Scientist: How does an antibody grip a surface where acidic side chains and polar amides lie among exposed aromatic rings? It has to cover the oily parts without leaving polar groups cut off from both water and partners. The site belongs to a bacterial sensory transduction regulator from Prevotellaceae.

The target sequence is: MAFIEKLEEYLKKEGYLPEMTEFGLQFKSENLDFLSFRDDQDELFLNLFFPQIFEVTEENRQDVLVAIDKANTEVKVAKSSVRFNNAVWVGVEMLLSETYDLGDIVPRALNMMKYYRDVFYHAYAETPSGKAAIEAAQQAEKK

The starting antibody Fv is: VH: QVQLVQSGAEVKKPGSSVKVSCKASGGSFTNYFIHWVRQAPGQGLEWIGRIDPKSGKTNYNQKFKGRATITADKSTSTAYMELSSLRSEDTAVYYCARLGGGGEYIFEYWGQGTLVTVSS VL: QIQLTQSPSSLSASVGDRVTITCSASSSIIFFYWYQQKPGKAPKAWIYYASNLVSGVPSRFSGSGSGTDYTLTISSLQPEDFATYYCQQEGFRVSTFGGGTKVEIK

Co-folded model of the target and the binder:
């Protein structure tokens, strides 16, 4: 049984509703979408992603990268980068021993990725682009 | 090298059924889903559904649930799409398609298409 | 299900023109693709992950967008570019195509 199928089995056992495809699986946790990609070349490797937490444009790219670097420094295990489709993705990618326990890993990984997103949003809010976005939203509220 | 070869054109009466085949060669049949897409004359592409040949699990476009049945035969490396209760608006070219193996996850391989004509 | 709306449904342009095609999704999508189709032929894979050209696609093509709004641009239209272009999304359960944009010679 491939690792991705063991992960699917674990998720079903824990009450999630994973959807499997030839390239990976998707599931929801607390109404948030998470992904894992199939990697049949290495069955002792876990990947989990919290996709597309923030849209990247030419205008905000520099400030997004600053926020990524800051959040990557502050949060252990969960890290982010710019991926498909021009957006920030948070991921947990880790090597496994042959005696791994998904019950010990998956809940903690999901919580770290959710926490990472909050840290990233805070870091971005302190950039020039983030401050401009907050100011623009406050202006719109004033009519 | 990967090739998808479909069955020939069919003419059907309203209310009947059609079953189109798609034979895969040049790659692993069980490692890739087979998708079905149709195109009415002068119209756009419409995804019908897909099958995992390994498990037999299917997903359908809601529009076709209850009328479309997708199956696979591992021993012949062939997928099938059956559409029942045919109407004139089901007249279309029916394609099978498969993802490429390079991680792009885009439909790289397409069958030649099967014209199904539904006429009185 | 996610719906994809392409605009325009057709356009007429001259060789050398800059052409822009849009595709809007009813909700955020994860995997976004473009296909080119010529009459009587199956669609051809063209752009994957919104902005990456499939091998062999000319560099005059580009794609952009994220979330719900995506564009395909041809910087200088060539005779071989007259075709219909389709957007597509992959959602792990259901795949959806846009209605298509036919690019015709003026």
């Amino acid at each position: 049984m491939a690792f991705i199928e063991k992960l699917e089995e674990y998720l079903k056992k824990e009450g999630y509703l994973p959807e499997m495809t030839e390239f990976g699986l998707q599931f929801k946790s607390e109404n948030l979408d998470f992904l894992s990609f199939r990697d049949d070349q290495d069955e002792l490797f876990l990947n989990l992603f919290f996709p597309q937490i923030f849209e990247v444009t030419e205008e905000n790219r520099q400030d997004v990268l600053v926020a990524i670097d800051k959040a990557n420094t502050e949060v252990k295990v969960a890290k982010s980068s710019v991926r498909f489709n021009n957006a920030v993705w948070v991921g947990v990618e880790m090597l496994l021993s042959e005696t791994y326990d998904l019950g010990d890993i998956v809940p903690r990984a999901l919580n770290m990725m959710k926490y990472y997103r909050d840290v990233f949003y805070h870091a971005y809010a302190e950039t020039p682009s983030g401050k401009a976005a907050i100011e623009a939203a406050q202006q719109a509220e004033k009519k | 090298q990967v090739q998808l070869v479909q069955s020939g054109a069919e003419v059907k009466k309203p209310g009947s059924s059609v079953k189109v085949s798609c034979k895969a060669s040049g790659g692993s049949f069980t490692n890739y889903f087979i998708h079905w897409v149709r195109q009415a004359p002068g119209q756009g592409l419409e995804w019908i559904g897909r099958i995992d040949p390994k498990s037999g699990k299917t997903n359908y476009n809601q529009k076709f649930k209850g009328r479309a049945t997708i199956t696979a035969d591992k021993s012949t490396s062939t997928a099938y799409m059956e559409l029942s209760s045919l109407r004139s608006e089901d007249t279309a070219v029916y394609y099978c398609a498969r993802l490429g193996g390079g991680g792009e996850y885009i439909f790289e391989y397409w069958g030649q298409g099967t014209l199904v004509t539904v006429s009185s | 299900q996610i719906q994809l709306t392409q605009s325009p449904s057709s356009l007429s342009a001259s060789v050398g023109d800059r052409v822009t095609i849009t595709c809007s999704a009813s909700s955020s999508i994860i995997f976004f693709y473009w296909y080119q189709q010529k009459p009587g032929k199956a669609p051809k894979a063209w752009i994957y992950y919104a902005s990456n050209l499939v091998s062999g696609v000319p560099s005059r093509f580009s794609g952009s967008g994220s979330g719900t709004d995506y564009t395909l641009t041809i910087s200088s239209l060539q005779p071989e570019d007259f075709a219909t272009y389709y957007c597509q999304q992959e959602g792990f359960r259901v795949s959806t195509f846009g209605g298509g944009t036919k690019v015709e010679i003026k």

Colleague: The structures and binding effects here are all model predictions, and experiments might show otherwise. Numbering runs sequentially along each chain. At the start, heavy-chain Tyr105 and light-chain Phe31 rest against target Phe23 and Phe37, while light-chain Arg93 pairs with target Glu19. This design is our reference until one ranks better and replaces it.

Scientist: The first step combines heavy-chain L99N with light-chain F32S and F92L. How does it fare?

Colleague: It ranks far worse. In the reference, light-chain Phe92 in CDR-L3 spreads across target Thr21, Phe23 through Gln26, and Leu35. Heavy-chain Leu99 meets target Glu22, and light-chain Phe32 grazes target Asn85. Losing hydrophobic bulk may be responsible, but the variant cannot be placed reliably, so its contacts are unknown.

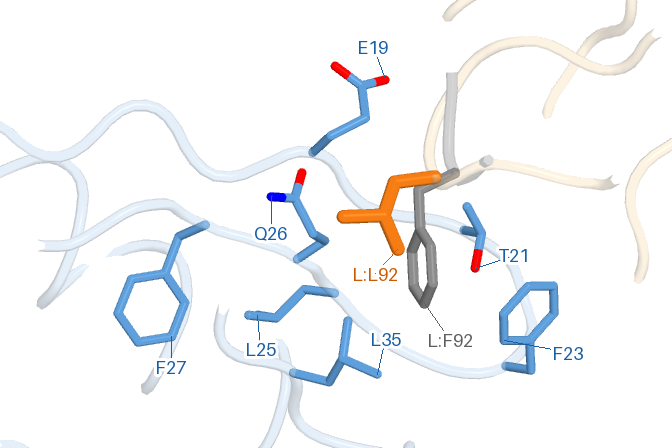
Light-chain F92L is overlaid on the earlier pose near target Thr21, Phe23 and Leu35, with the old side chain gray, the new one orange and target residues blue. Dashes in these pictures mark polar contacts in a single prediction; the text follows the consensus of the predictions, so the two can differ.

Scientist: What about heavy-chain F33I with Y105R?

Colleague: That pair is expected to reduce affinity sharply. Heavy-chain Phe33 in CDR-H1 lies against target Thr21 and Glu22, and Tyr105 in CDR-H3 covers target Phe23 and Phe37. Both binder rings disappear, and arginine plausibly suits that nonpolar patch poorly, though no dependable bound arrangement emerges to show it.

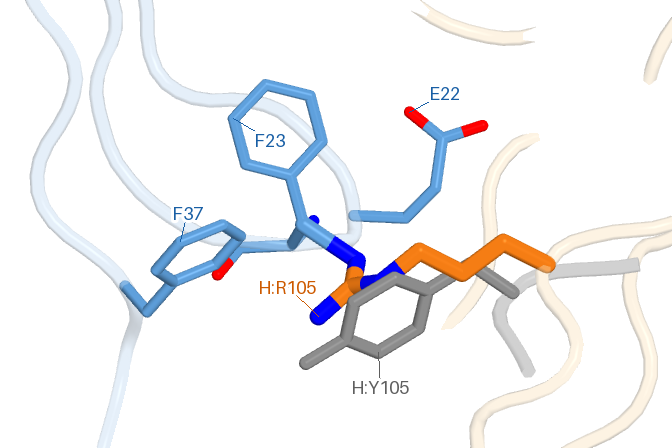
Heavy-chain Y105R is shown with target Glu22, Phe23 and Phe37.

Scientist: And heavy-chain R50H with light-chain I29H and E90G?

Colleague: This ranks worse. Heavy-chain His50 loses arginine's faint contact with target Met20 and Thr21. Light-chain Gly90 has no side chain to lean on target Phe23, and light-chain Phe92 leaves target Leu25. Light-chain His29 keeps a backbone hydrogen bond to target Gln52 and adds one to Asn85, apparently too little compensation.

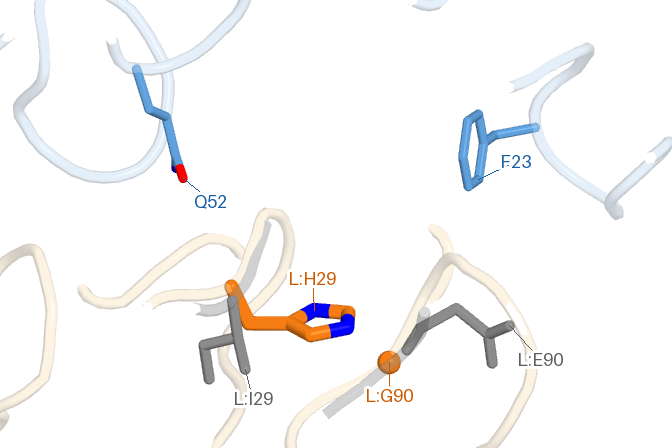
Light-chain I29H and E90G appear with target Phe23 and Gln52.

Scientist: What does light-chain Y49M do alone?

Colleague: It is expected to enhance affinity, and becomes the reference. Like tyrosine, methionine at this CDR-L2 position touches target Phe84. Its flexibility may let the interface resettle: light-chain Ile30 trades target Leu35 for Pro51 and Gln52, and heavy-chain Phe33 gains a backbone hydrogen bond to target Glu22, although some light-chain framework contacts lapse.

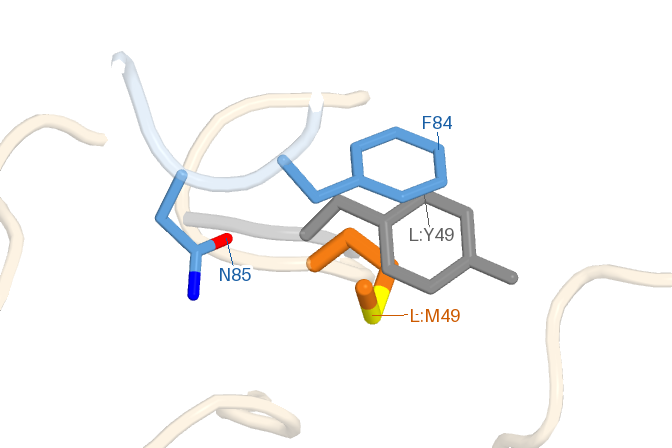
Light-chain Y49M is drawn beside target Phe84 and Asn85.

Scientist: How about heavy-chain D52N?

Colleague: This substitution is expected to hurt badly. Heavy-chain Asp52 in CDR-H2 has no persistent contact with the target, and the variant's placement is uncertain. The contacts do not explain the result.

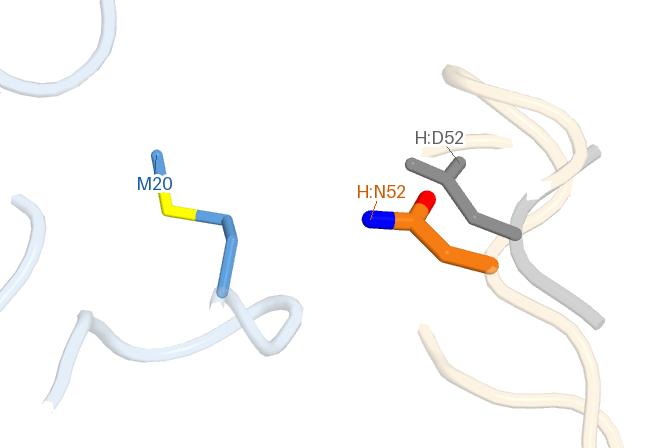
Heavy-chain D52N is overlaid on the earlier pose near target Met20.

Scientist: Suppose heavy-chain L99I comes with light-chain I29V and M49Y?

Colleague: The combination ranks worse. Heavy-chain Leu99 in CDR-H3 reaches target Glu22 and Phe23 in this reference, whereas isoleucine, branching nearer the backbone, reaches only Glu22. Light-chain Val29 and Tyr49 keep their predecessors' contacts with target Gln52 and Phe84, but light-chain Ile30 no longer nestles against target Pro51 and Gln52. No single substitution can be blamed.

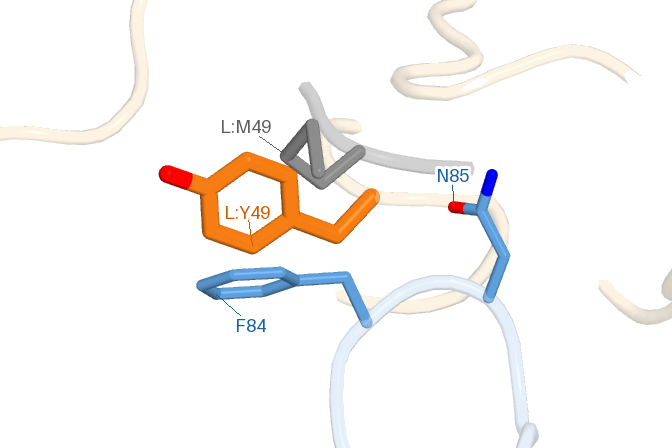
Light-chain M49Y is shown beside target Phe84 and Asn85.

Scientist: What follows from heavy-chain F33I with light-chain N52Y and E90R?

Colleague: Together they are expected to reduce affinity greatly. Light-chain Arg90 exchanges contact with target Phe23 for a salt bridge to Glu22, and light-chain Tyr52 settles against target Phe84, which asparagine only brushes. However, heavy-chain Ile33 loses the ring's reach to target Met20 and Thr21, along with the backbone bond to Glu22. Those losses may outweigh the new charge pair.

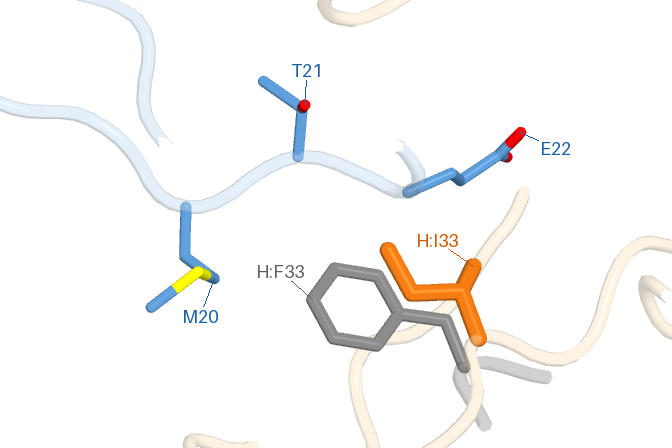
Heavy-chain F33I appears with target Met20, Thr21 and Glu22.

Scientist: And heavy-chain Y105F with light-chain I30S and E90K?

Colleague: That step ranks far worse. Heavy-chain Phe105 still covers target Phe23 and Phe37, and light-chain Lys90 still meets Phe23. The clearest change is in CDR-L1, where light-chain Ser30 makes backbone hydrogen bonds but gives up isoleucine's fit against target Pro51, Gln52 and Trp89. A small polar side chain probably leaves that surface poorly covered.

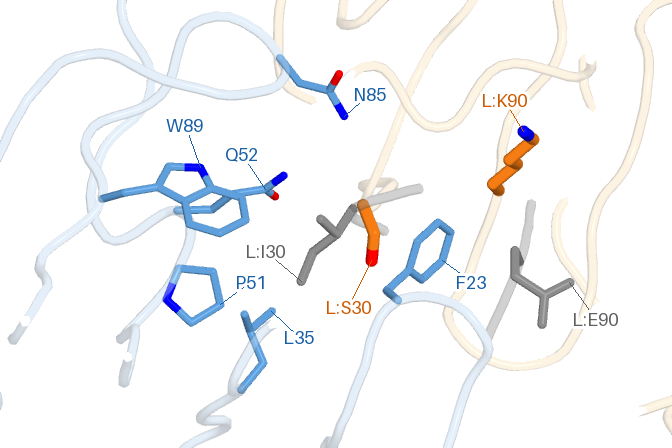
Light-chain I30S and E90K are drawn with target Phe23, Pro51, Gln52 and Trp89.

Scientist: How does heavy-chain L99I do alongside light-chain I30L?

Colleague: The pair is expected to hurt. Heavy-chain Ile99 again misses target Phe23, while light-chain Leu30 keeps target Pro51 but loses Trp89. Both substitutions preserve size and oiliness, so side-chain shape is the likely issue, at either position or both.

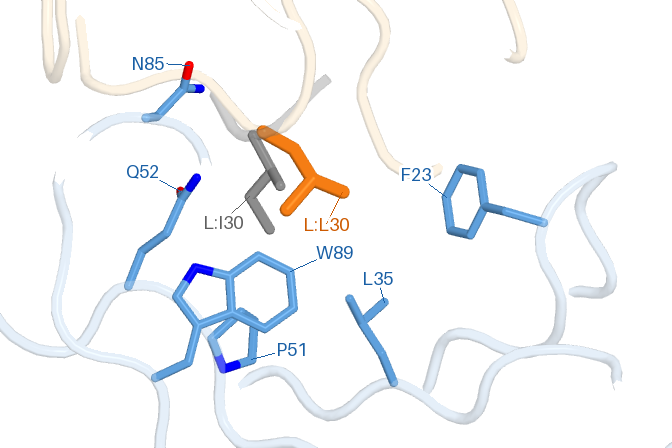
Light-chain I30L is shown among target Pro51, Gln52, Asn85 and Trp89.

Scientist: What of heavy-chain K57Y with light-chain N52Y and F92H?

Colleague: It ranks much worse. Heavy-chain position 57 stays clear of the target, and light-chain Tyr52 again meets target Phe84. Light-chain His92 hydrogen-bonds to target Glu19 but abandons phenylalanine's broad footprint over Thr21, Phe23 through Gln26, and Leu35. The smaller, more polar ring seems a poor replacement.

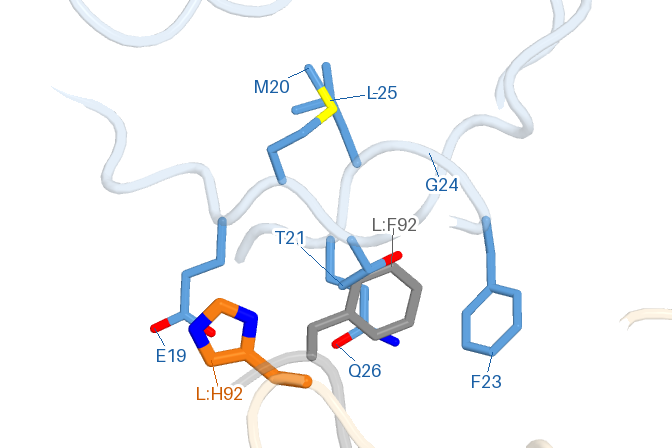
Light-chain F92H appears with target Glu19, Thr21, Phe23 and Gln26.

Scientist: What happens with heavy-chain Y105I by itself?

Colleague: It is expected to reduce affinity substantially. Isoleucine holds neither target Phe23 nor Phe37, and light-chain Glu90 ends up near the like charge of target Glu22. Hydrophobicity alone thus appears insufficient here, and the reach and flat face of a ring probably matter.

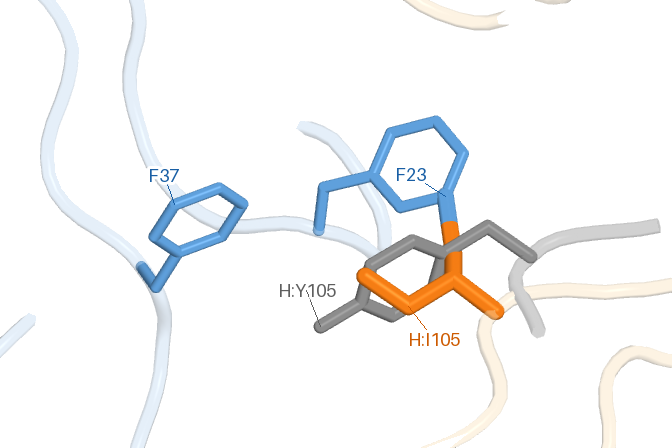
Heavy-chain Y105I is drawn with target Phe23 and Phe37.

Scientist: And light-chain I30L, M49Y and E90K together?

Colleague: They rank better, and all three pass into the reference. Light-chain Leu30 shifts from target Pro51 and Gln52 to Phe23 while retaining Trp89, and light-chain Tyr49 stays on target Phe84. Light-chain Lys90 only skims target Glu22 and Phe23, but Glu22 gains a hydrogen bond from heavy-chain His35 and a salt bridge from heavy-chain Arg50. Removing a nearby negative charge may make that acid easier to accommodate. Each substitution also occurs in a poorer combination, so context evidently matters.

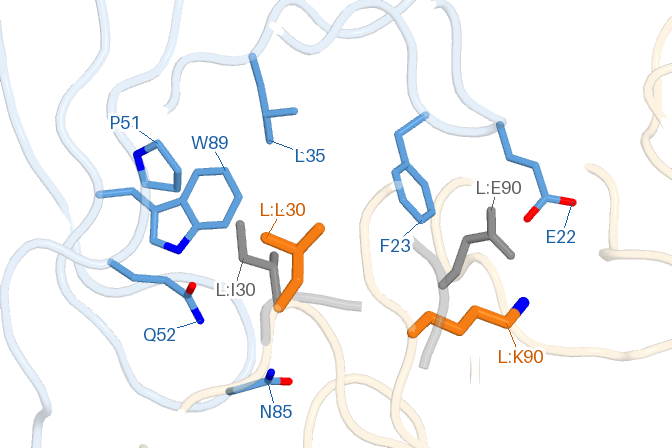
Light-chain I30L and E90K are shown with target Glu22, Phe23, Pro51 and Trp89.

Scientist: How do light-chain L30F, F31L and A50G compare?

Colleague: These are expected to hurt. Light-chain Phe30 adds contact with target Leu35, but light-chain Leu31 loses target Phe23, keeping only Phe84. Without alanine's methyl group, light-chain Gly50 scarcely reaches target Asn85. Extra bulk at one position apparently cannot repay trimming the others.

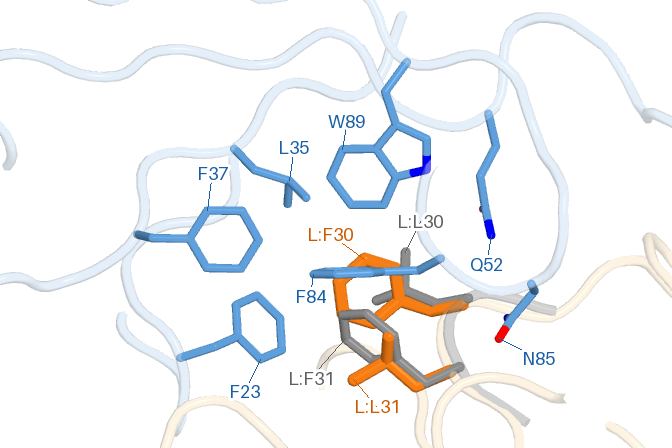
Light-chain L30F and F31L appear among target Phe23, Leu35, Phe84 and Trp89.

Scientist: What does light-chain S51N change?

Colleague: It ranks about the same, so the reference keeps serine. The longer amide turns a glancing contact with target Asn86 into a hydrogen bond, and light-chain Phe31 picks up target Phe37. The new bond may merely replace one with water.

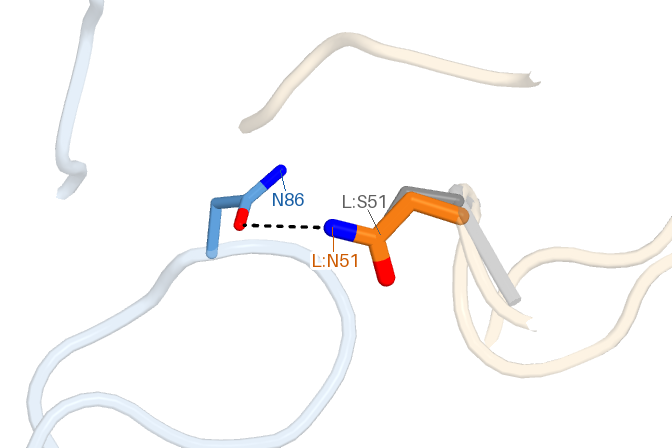
Light-chain S51N is drawn beside target Asn86.

Scientist: What about heavy-chain L99R with light-chain I29V?

Colleague: This pair is expected to help, and both are carried forward. Heavy-chain Arg99 lies against target Glu22 as leucine does, and light-chain Val29 preserves the backbone bond to target Gln52. Heavy-chain Tyr105 gains contact with target Glu22 and light-chain Phe31 with target Phe37, while heavy-chain Arg50 loses its salt bridge. Positive charge near Glu22 may be favorable, but Arg99 shows no salt bridge itself, and neither substitution is isolated.

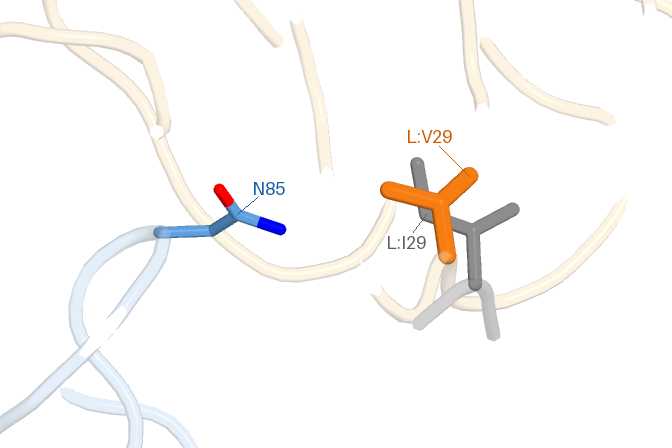
Light-chain I29V is shown near target Asn85.

Scientist: Suppose heavy-chain R99Y and Y105M join light-chain R93Y?

Colleague: The result ranks far worse. Heavy-chain Tyr99 hydrogen-bonds to target Glu22, but heavy-chain Met105 keeps only target Phe23, losing Glu22 and Phe37. Light-chain Tyr93 still bonds to target Gln26 yet cannot form arginine's salt bridge with Glu19. The reference's bridge from light-chain Lys90 to target Glu22 also goes. Lost charge pairing and lost aromatic cover could both contribute.

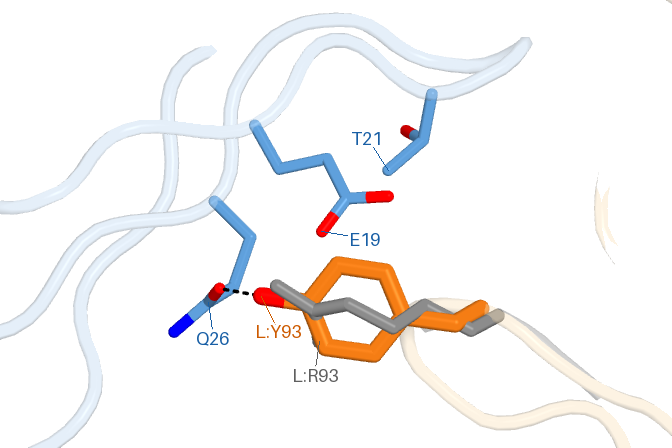
Light-chain R93Y appears with target Glu19, Thr21 and Gln26.

Scientist: And light-chain F32I with R93W?

Colleague: That step is expected to reduce affinity. Light-chain Ile32 keeps the backbone bond to target Asn85 and now rests against it too. Light-chain Trp93 covers target Glu19, Thr21 and Gln26 but forfeits arginine's salt bridge and hydrogen bond. Those polar links are the likelier loss, even though heavy-chain Lys57 now pairs with target Glu19.

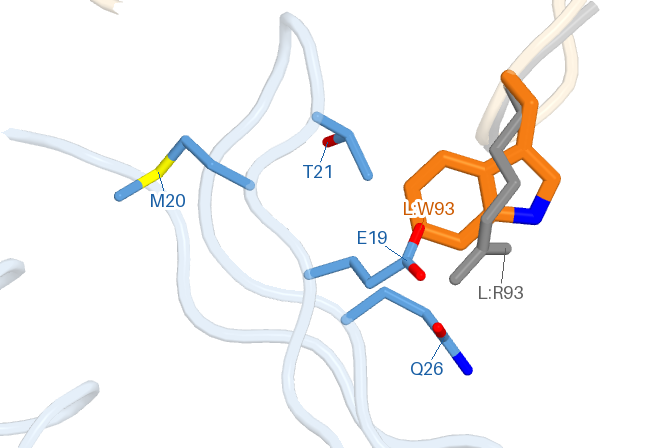
Light-chain R93W is drawn with target Glu19, Met20, Thr21 and Gln26.

Scientist: Which design comes out best overall?

Colleague: The one carrying heavy-chain L99R and light-chain I29V, I30L and E90K, with light-chain Tyr49 restored. It ranks far better than the start, and its interface is predicted with confidence.

Its sequence is: VH: QVQLVQSGAEVKKPGSSVKVSCKASGGSFTNYFIHWVRQAPGQGLEWIGRIDPKSGKTNYNQKFKGRATITADKSTSTAYMELSSLRSEDTAVYYCARRGGGGEYIFEYWGQGTLVTVSS VL: QIQLTQSPSSLSASVGDRVTITCSASSSVLFFYWYQQKPGKAPKAWIYYASNLVSGVPSRFSGSGSGTDYTLTISSLQPEDFATYYCQQKGFRVSTFGGGTKVEIK

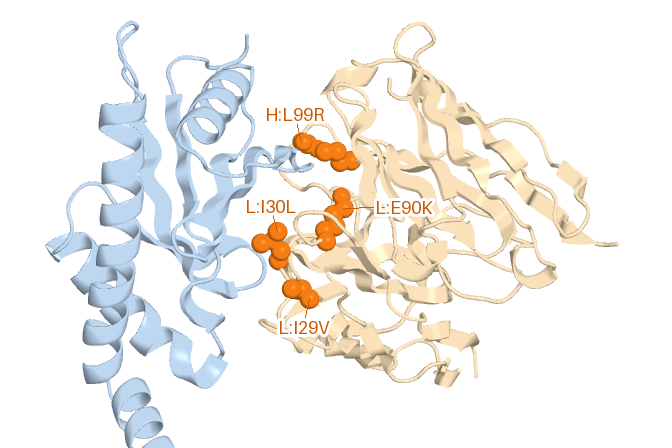
The whole final complex shows the target in pale blue and the binder in pale orange, with side chains that differ from the start as orange spheres.

Scientist: So what does this target want from a binder?

Colleague: The predictions favor aromatic cover for its nonpolar surface. The clearest case is heavy-chain Tyr105 over target Phe23 and Phe37. Combined substitutions also point to phenylalanine at heavy-chain 33 and light-chain 31 and 92, and to a sizeable aliphatic side chain at light-chain 30, beside target Trp89. The CDR-L1 backbone supplies hydrogen bonds to target Gln52 and Asn85.

Around the acids, they favor light-chain Arg93 for target Glu19, and light-chain Lys90 with heavy-chain His35 and Arg99 around target Glu22, though their separate contributions are unresolved. They argue against replacing the central rings with smaller or charged side chains, and against swapping heavy-chain Asp52 for asparagine. An added hydrogen bond or salt bridge is not expected to make up for lost aromatic contact.